Side-chain replacements in an antibody Fv against a PIN domain protein

The target was a PIN domain-containing protein from Alphaproteobacteria, possibly a single domain of the full protein. The site was a largely helical surface with adjoining loops, where hydrophobic side chains lay among acidic and polar ones.

Target sequence: MTPLLDTHVLVFLANHNAGRLPAPMLDAIDSAVQSPRVSVASLWEIALKVRAGKLAIDIPPPALPIYCRDMGFVTLPIASEHVLTELDLLPPTRDPFDRLLLAQAQVEGLRLMTLDRALVDHPLAWRAEA

Starting antibody Fv: VH: QVQLQESGPGLVKPSETLSLTCTVSGFLHDFPLIHWVRQAPGKGLEWLGVILRNGSPIYNTPFTSRLTISVDTSKNQFSLKLSSVTAADTAVYYCARLSTERGNHWGQGTLVTVSS VL: EIVLTQSPDFQSVTPKEKVTITCRASQSVKSYLHWYQQKPDQSPKLLIKHASKLASGIPSRFSGSGSGTDFTLTINSLEAEDAATYYCQQGYSNLRTFGQGTKLEIK

This is the structural model for those sequences.
Amino acid sequence: MTPLLDTHVLVFLANHNAGRLPAPMLDAIDSAVQSPRVSVASLWEIALKVRAGKLAIDIPPPALPIYCRDMGFVTLPIASEHVLTELDLLPPTRDPFDRLLLAQAQVEGLRLMTLDRALVDHPLAWRAEA
Amino acid sequence: QVQLQESGPGLVKPSETLSLTCTVSGFLHDFPLIHWVRQAPGKGLEWLGVILRNGSPIYNTPFTSRLTISVDTSKNQFSLKLSSVTAADTAVYYCARLSTERGNHWGQGTLVTVSS
Amino acid sequence: EIVLTQSPDFQSVTPKEKVTITCRASQSVKSYLHWYQQKPDQSPKLLIKHASKLASGIPSRFSGSGSGTDFTLTINSLEAEDAATYYCQQGYSNLRTFGQGTKLEIK
């Protein structure tokens, strides 16, 4: 399954903190048959948090799309279906960014690559092989 | 067709810096992890570290103070520098892509001898 | 650091025999255990990925099994060209490690 990167995964990569990602996750990004996706929702979340002073990122937010392309990622736009689709299984959090990312994963047939303990067990979450 | 090739001096004096280049061809705009592995004569394989295309390295613990791995994305070149070398650093040095789905590819290796 | 211990260190083998090499991890690596073959003066070559999956172009006489901490590489009918050193390698930890190697020689 093609990964959809959660926002914090992109932030770790952008801030040169790849060592904070588990080796199976890095290997899956490197081995993905179709290029990993980065949602416009994650870019928006980053922009909001940087503006609010709640996130430091080494890449200015307007440069994030170019950074993603240079890393071999595909930016995933937000379509009407993504925002209108009801999730088959709700996550335990109310975070609208998490819910939108899961909806995009459901609609597009992706798996959300995340380190969030609330999401790692979700059926749409990417999982390391057993 | 993916190819990796190590290059650099085959002889380095003790206390100096070993410097190698890995030139990669056959994949561009991918998200490559490039690993460095060495093998002392008659010994086993030793993992040194890995770097992402964005320049983010992960080093094996014994090498964190002496090892620098870097990338020049404009040339698809990855570099290894190991400072303060001793005879124990004599080895064949490999660069490799260890992807299971996008290819497992090794360079031919280059012998570096540390000797006066 | 995850230590991989191979057994045996060395084995002298007769062609057509079944050969078994083991790799034990100091902690679970799940299925992220790979096997490499290295012939003299050559780069390592991937044989088995993810414990049991045959790599592209590798003969079916090679197989792998195991999960967690205990893994096995099997050569079901040894050919003379299989004389080499075999390494297990784990990709579960951010610090990848190799086993110490198992050398197979033809009797």

All structures and binding outcomes here were computed rather than measured. Binder residues carry H: for the heavy chain or L: for the light chain, and target residues have no prefix. Numbering is sequential along each chain and follows no antibody scheme.

In the starting model, CDR-H1 lay against L26, I29, D30, M71 and F73, while CDR-H2 reached H16, A18 and G19. H:R97 formed a salt bridge with D30, as did L:R96 with D27, and CDR-L1 met P24 and the target's C-terminal tail.

1. The predicted outcome of H:F31R, in CDR-H1, was a large loss of binding. The phenylalanine had rested against I29, M71 and F73, a hydrophobic patch likely to suit a charged side chain poorly. The variant could not be placed reliably on the target, so its own contacts were unknown. The starting design was retained.

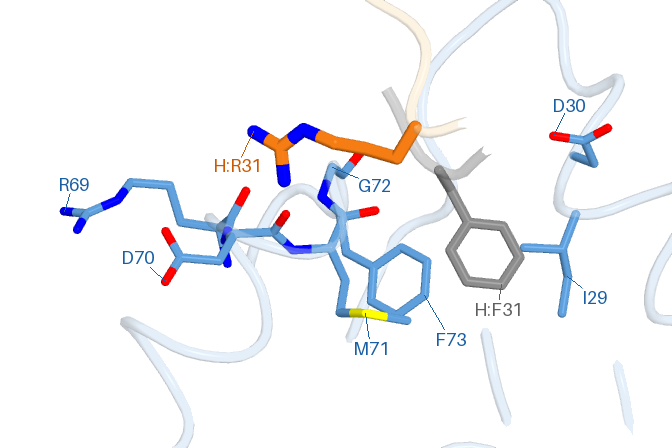
H:F31R is overlaid on the earlier pose near I29, M71 and F73, with the old side chain gray, the new one orange and target residues blue. Each close-up shows one of several predicted models, with close polar atoms joined by dashes; the text follows the consensus of the predictions, so the two can differ.

2. Of the starting design and the CDR-H2 variant H:S56D, the better predicted binder was the variant. Serine had packed against H16 and hydrogen-bonded to it. Aspartate kept the packing but bonded instead to the backbone of N17 and A18. A carboxylate is a good acceptor for backbone NH groups at the start of a helical turn, which probably explained the gain. The replacement was carried forward.

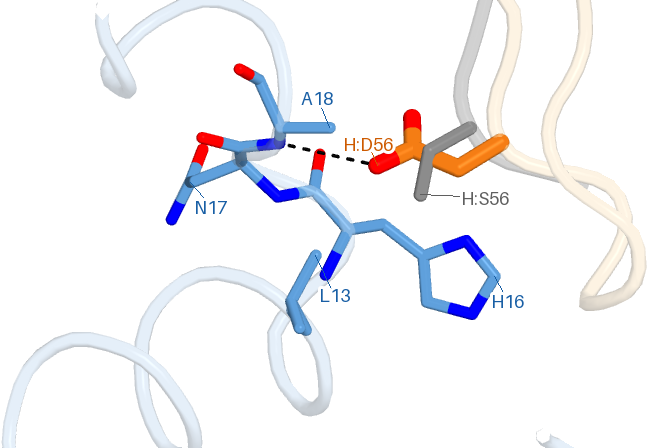
H:S56D is shown with L13, H16, N17 and A18 of the target.

3. When H:I58S was introduced in CDR-H2, the prediction was looser binding. Isoleucine had packed against G19, which the shorter serine scarcely reached. Glycine leaves its backbone open to a bulky neighbor, and losing this cover apparently outweighed a new contact between H:R102 and A32. Isoleucine was kept.

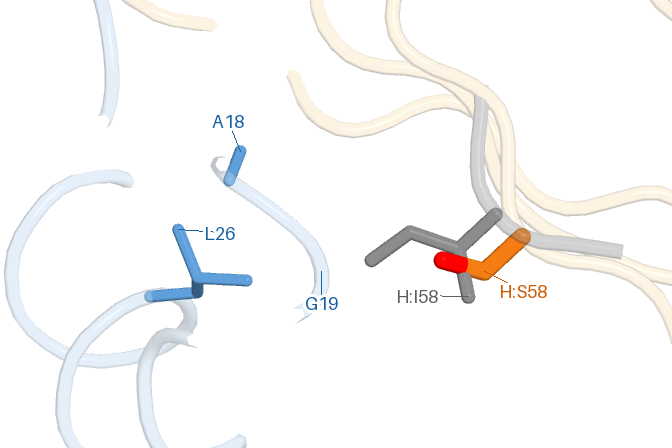
H:I58S is shown with A18, G19 and L26 of the target.

4. The L:G91S variant, altered in CDR-L3, was predicted to bind about as tightly as the best design so far. Glycine and serine alike only grazed A23, P24 and D27. There seemed to be room for a small side chain, but the hydroxyl found no partner on the target, and the replacement was not adopted.

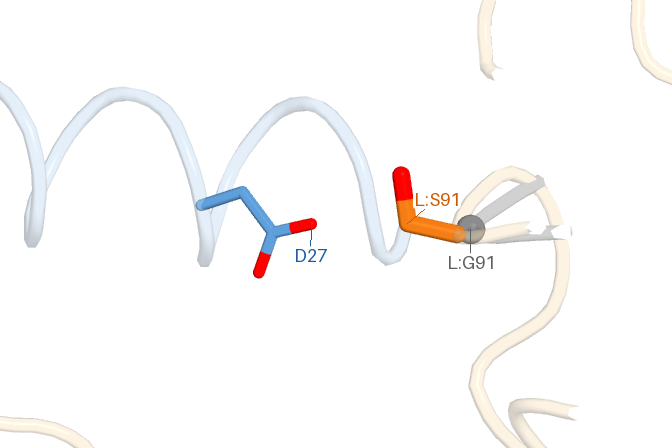
L:G91S appears beside the target's D27.

5. The computed outcome of H:P32Y, in CDR-H1, was a large gain in binding. Tyrosine, like proline, made only glancing contact with D30, so its own contacts did not explain the result. Elsewhere, H:S99 gained packing against D30 and a hydrogen bond to its backbone, H:R102 came against A32, and the backbone of H:L33 lost its bond to D30. Exchanging the rigid proline may have let the heavy-chain loops settle more favorably around this helix. The variant, which also carried H:S56D, became the best design so far.

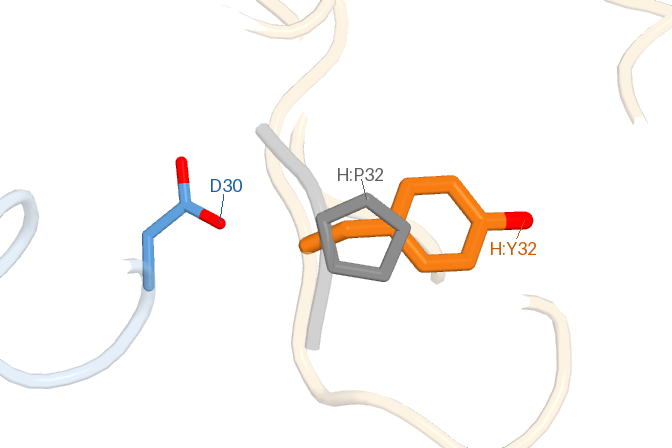
H:P32Y appears beside the target's D30.

6. Between the best design so far and the CDR-H2 variant H:G55S, the prediction favored the former by a wide margin. Glycine had brushed H16, and serine only brushed H16, N17 and A18. The neighboring H:D56, however, lost its packing against H16 and its bonds to the N17 and A18 backbone, while H:L52 gained contact with M71. Glycine can adopt backbone angles that strain other residues, and probably allowed the turn that positioned the aspartate. It was retained.

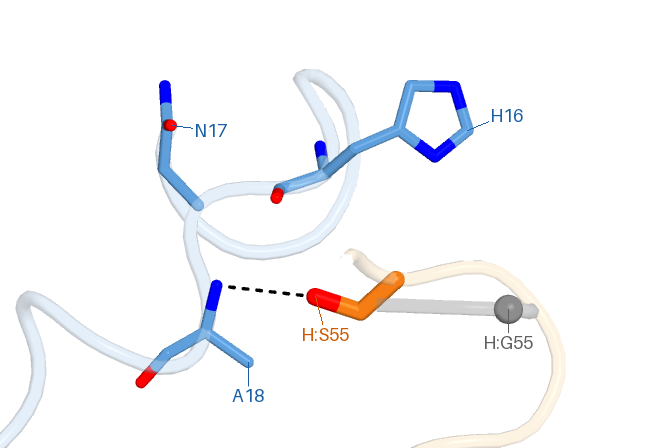
H:G55S is shown near H16, N17 and A18, with the earlier binder overlaid on the new pose.

7. Introducing H:L98R in CDR-H3 left predicted binding about steady. Both side chains lay at the fringe of D30, and arginine formed no salt bridge with it, unlike the adjacent H:R97. A positive charge near an acidic residue seemed to offer little without the geometry to pair with it. Leucine stayed.

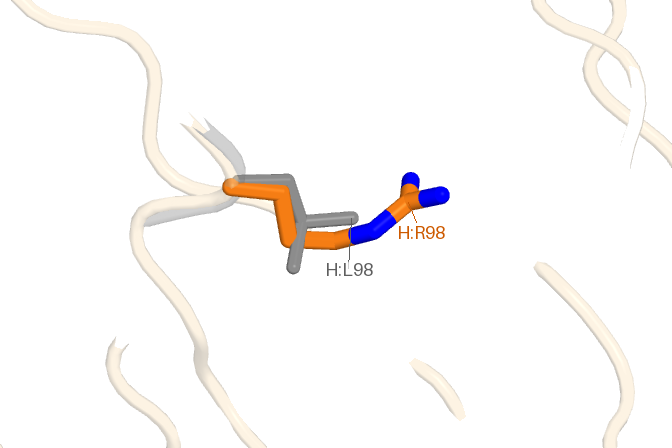
H:L98R is shown with no target residue close enough to be drawn.

8. The H:F31Y variant was predicted to bind far less tightly than the best design so far. In that design, phenylalanine packed against I29, D30, M71 and F73 and shared a backbone-to-backbone hydrogen bond with M71. Tyrosine kept only a marginal contact with D30. H:Y32 took up contacts with I29 and D30, while H:S99 lost its hold on D30. The added hydroxyl was probably hard to accommodate in the hydrophobic patch, displacing the ring and shifting the loop. The variant was discarded.

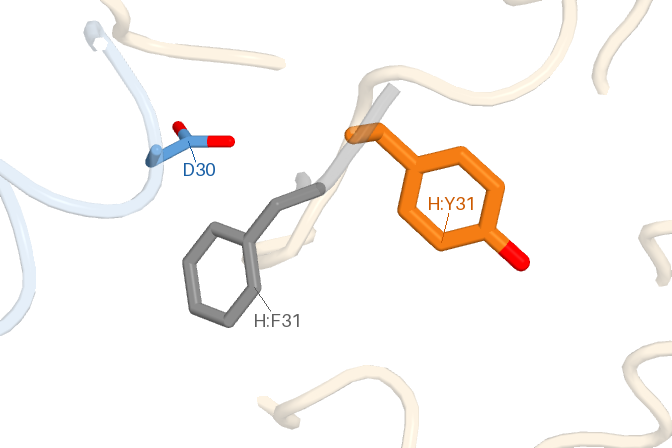
H:F31Y is shown near D30, with the earlier binder overlaid on the new pose.

9. The modelled outcome of H:R53K, in CDR-H2, was no real change in binding. Lysine reproduced arginine's hydrogen bond to the D70 backbone and its packing against M71, suggesting that either long, basic side chain could serve. A backbone hydrogen bond also appeared between L:S31 and A130, without evident benefit. Arginine was kept.

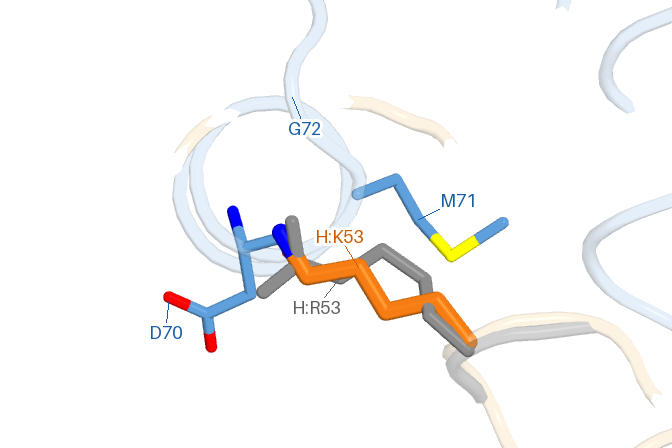
H:R53K is shown with D70, M71 and G72 of the target.

10. Of the best design so far and the H:F31L variant, the former was expected to bind better. Leucine gave up the contacts with I29, M71 and F73 and merely skimmed D30. As in the H:F31Y variant, H:Y32 moved against I29 and D30 while H:S99 let go of D30. Hydrophobicity alone thus appeared insufficient, and the size and flat shape of the phenyl ring probably mattered too. Phenylalanine remained.

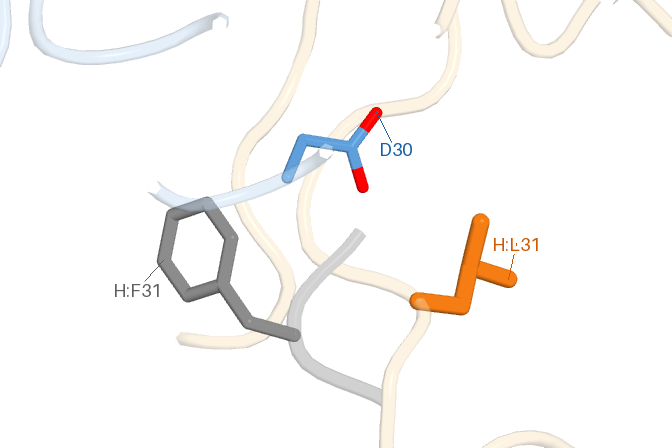
H:F31L is shown near D30, with the earlier binder superimposed on the new pose.

11. With L:Y32P introduced in CDR-L1, predicted binding loosened. Tyrosine had lain against P24, A128 and E129 and hydrogen-bonded to the E129 backbone. Proline retained only a faint contact with P24, presumably because it lacked both the reach and a hydrogen-bond donor. A new bond from L:S31 to the E129 backbone did not make up the difference, and the replacement was dropped.

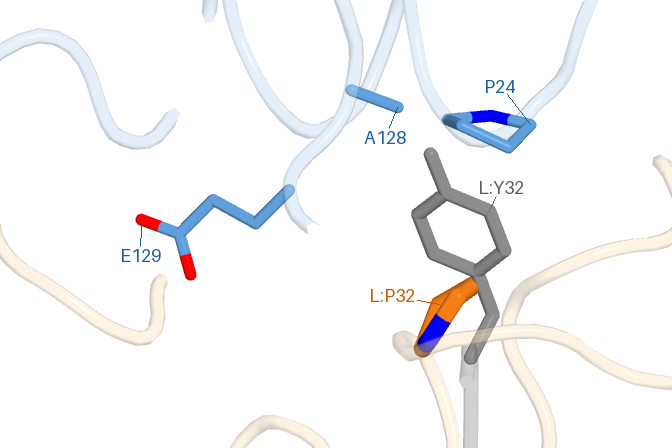
L:Y32P is shown with P24, A128 and E129 of the target.

12. The H:E101A variant, altered in CDR-H3, was computed to bind about as tightly as the best design so far. Alanine packed against S31 as glutamate had. The contact therefore seemed to depend on atoms near the backbone, with little contribution from the carboxylate. The replacement was not carried forward.

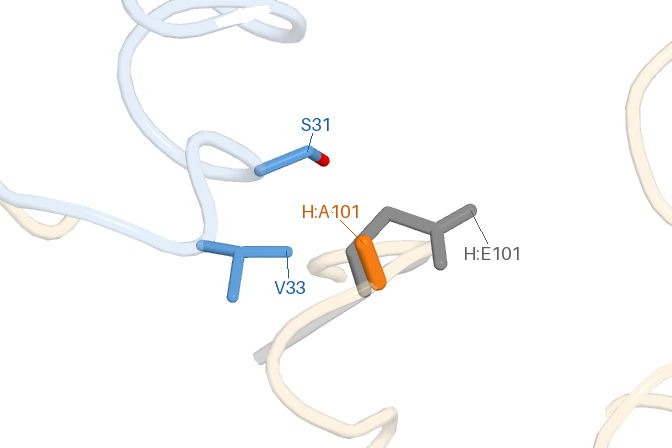
H:E101A appears beside the target's S31 and V33.

13. The predicted outcome of H:F31R, now made in the design carrying H:S56D and H:P32Y, was again a large loss of binding. Arginine hydrogen-bonded to the backbone of I29 and A32 and lay against P36, G72 and F73, but gave up phenylalanine's packing against I29, D30 and M71 and the backbone bond to M71. H:L33 regained its bond to D30, whereas H:S99 lost its contacts there and H:D56 its bond to N17. The new polar contacts apparently could not repay these losses, and the variant was set aside.

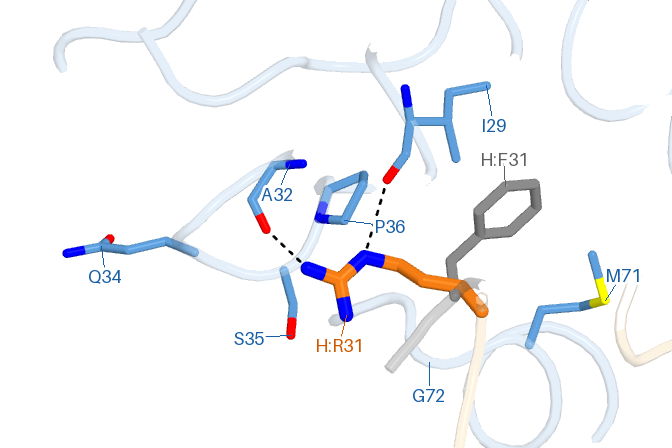
H:F31R is shown among the target's I29, A32, P36, M71 and G72.

14. Of the best design so far and the CDR-H2 variant H:D56H, the former was by far the better predicted binder. Histidine still packed against H16 but made no bonds to the N17 and A18 backbone. Elsewhere, H:D30 gained packing against M71 and the H:N54 backbone bonded to H16, while H:S99 lost packing against D30 and H:T100 lost a bond to S31. Since serine and histidine both reached H16 yet fared worse than aspartate, the backbone bonds were the likely source of its advantage. Aspartate was retained.

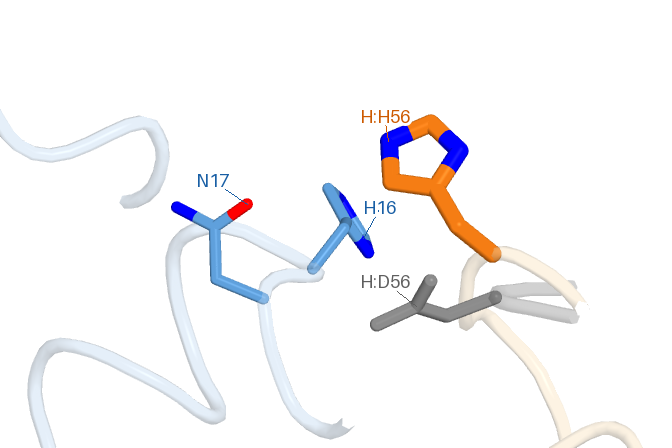
H:D56H is shown near H16 and N17, with the earlier binder overlaid on the new pose.

The best design overall carried H:P32Y and H:S56D. It was predicted to bind far better than the starting design, and its interface was modelled with confidence.

Final design: VH: QVQLQESGPGLVKPSETLSLTCTVSGFLHDFYLIHWVRQAPGKGLEWLGVILRNGDPIYNTPFTSRLTISVDTSKNQFSLKLSSVTAADTAVYYCARLSTERGNHWGQGTLVTVSS VL: EIVLTQSPDFQSVTPKEKVTITCRASQSVKSYLHWYQQKPDQSPKLLIKHASKLASGIPSRFSGSGSGTDFTLTINSLEAEDAATYYCQQGYSNLRTFGQGTKLEIK

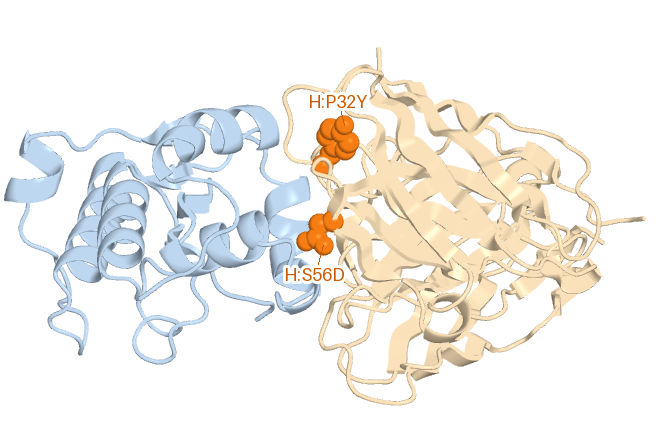
The final complex is shown with the target pale blue, the binder pale orange and the side chains from H:P32Y and H:S56D as orange spheres.

Against this target, the predictions favored phenylalanine at H:31 for the patch of I29, M71 and F73, and aspartate at H:56 for the backbone of N17 and A18, with glycine beside it at H:55. They preferred tyrosine to proline at H:32, probably for its effect on loop placement, and also at L:32, where the ring spanned P24 and the C-terminal tail. A bulky hydrophobic side chain at H:58 was favored for covering G19. The salt bridges from H:R97 to D30 and from L:R96 to D27 persisted in the final model, although neither was tested by replacement.

The replacements tried at H:53, H:98, H:101 and L:91 made little predicted difference. The predictions argued against arginine, tyrosine or leucine at H:31, serine at H:55 or H:58, histidine at H:56 and proline at L:32. Even a small chemical change could be costly when it dislodged the phenyl ring or drew the aspartate away from the target's backbone.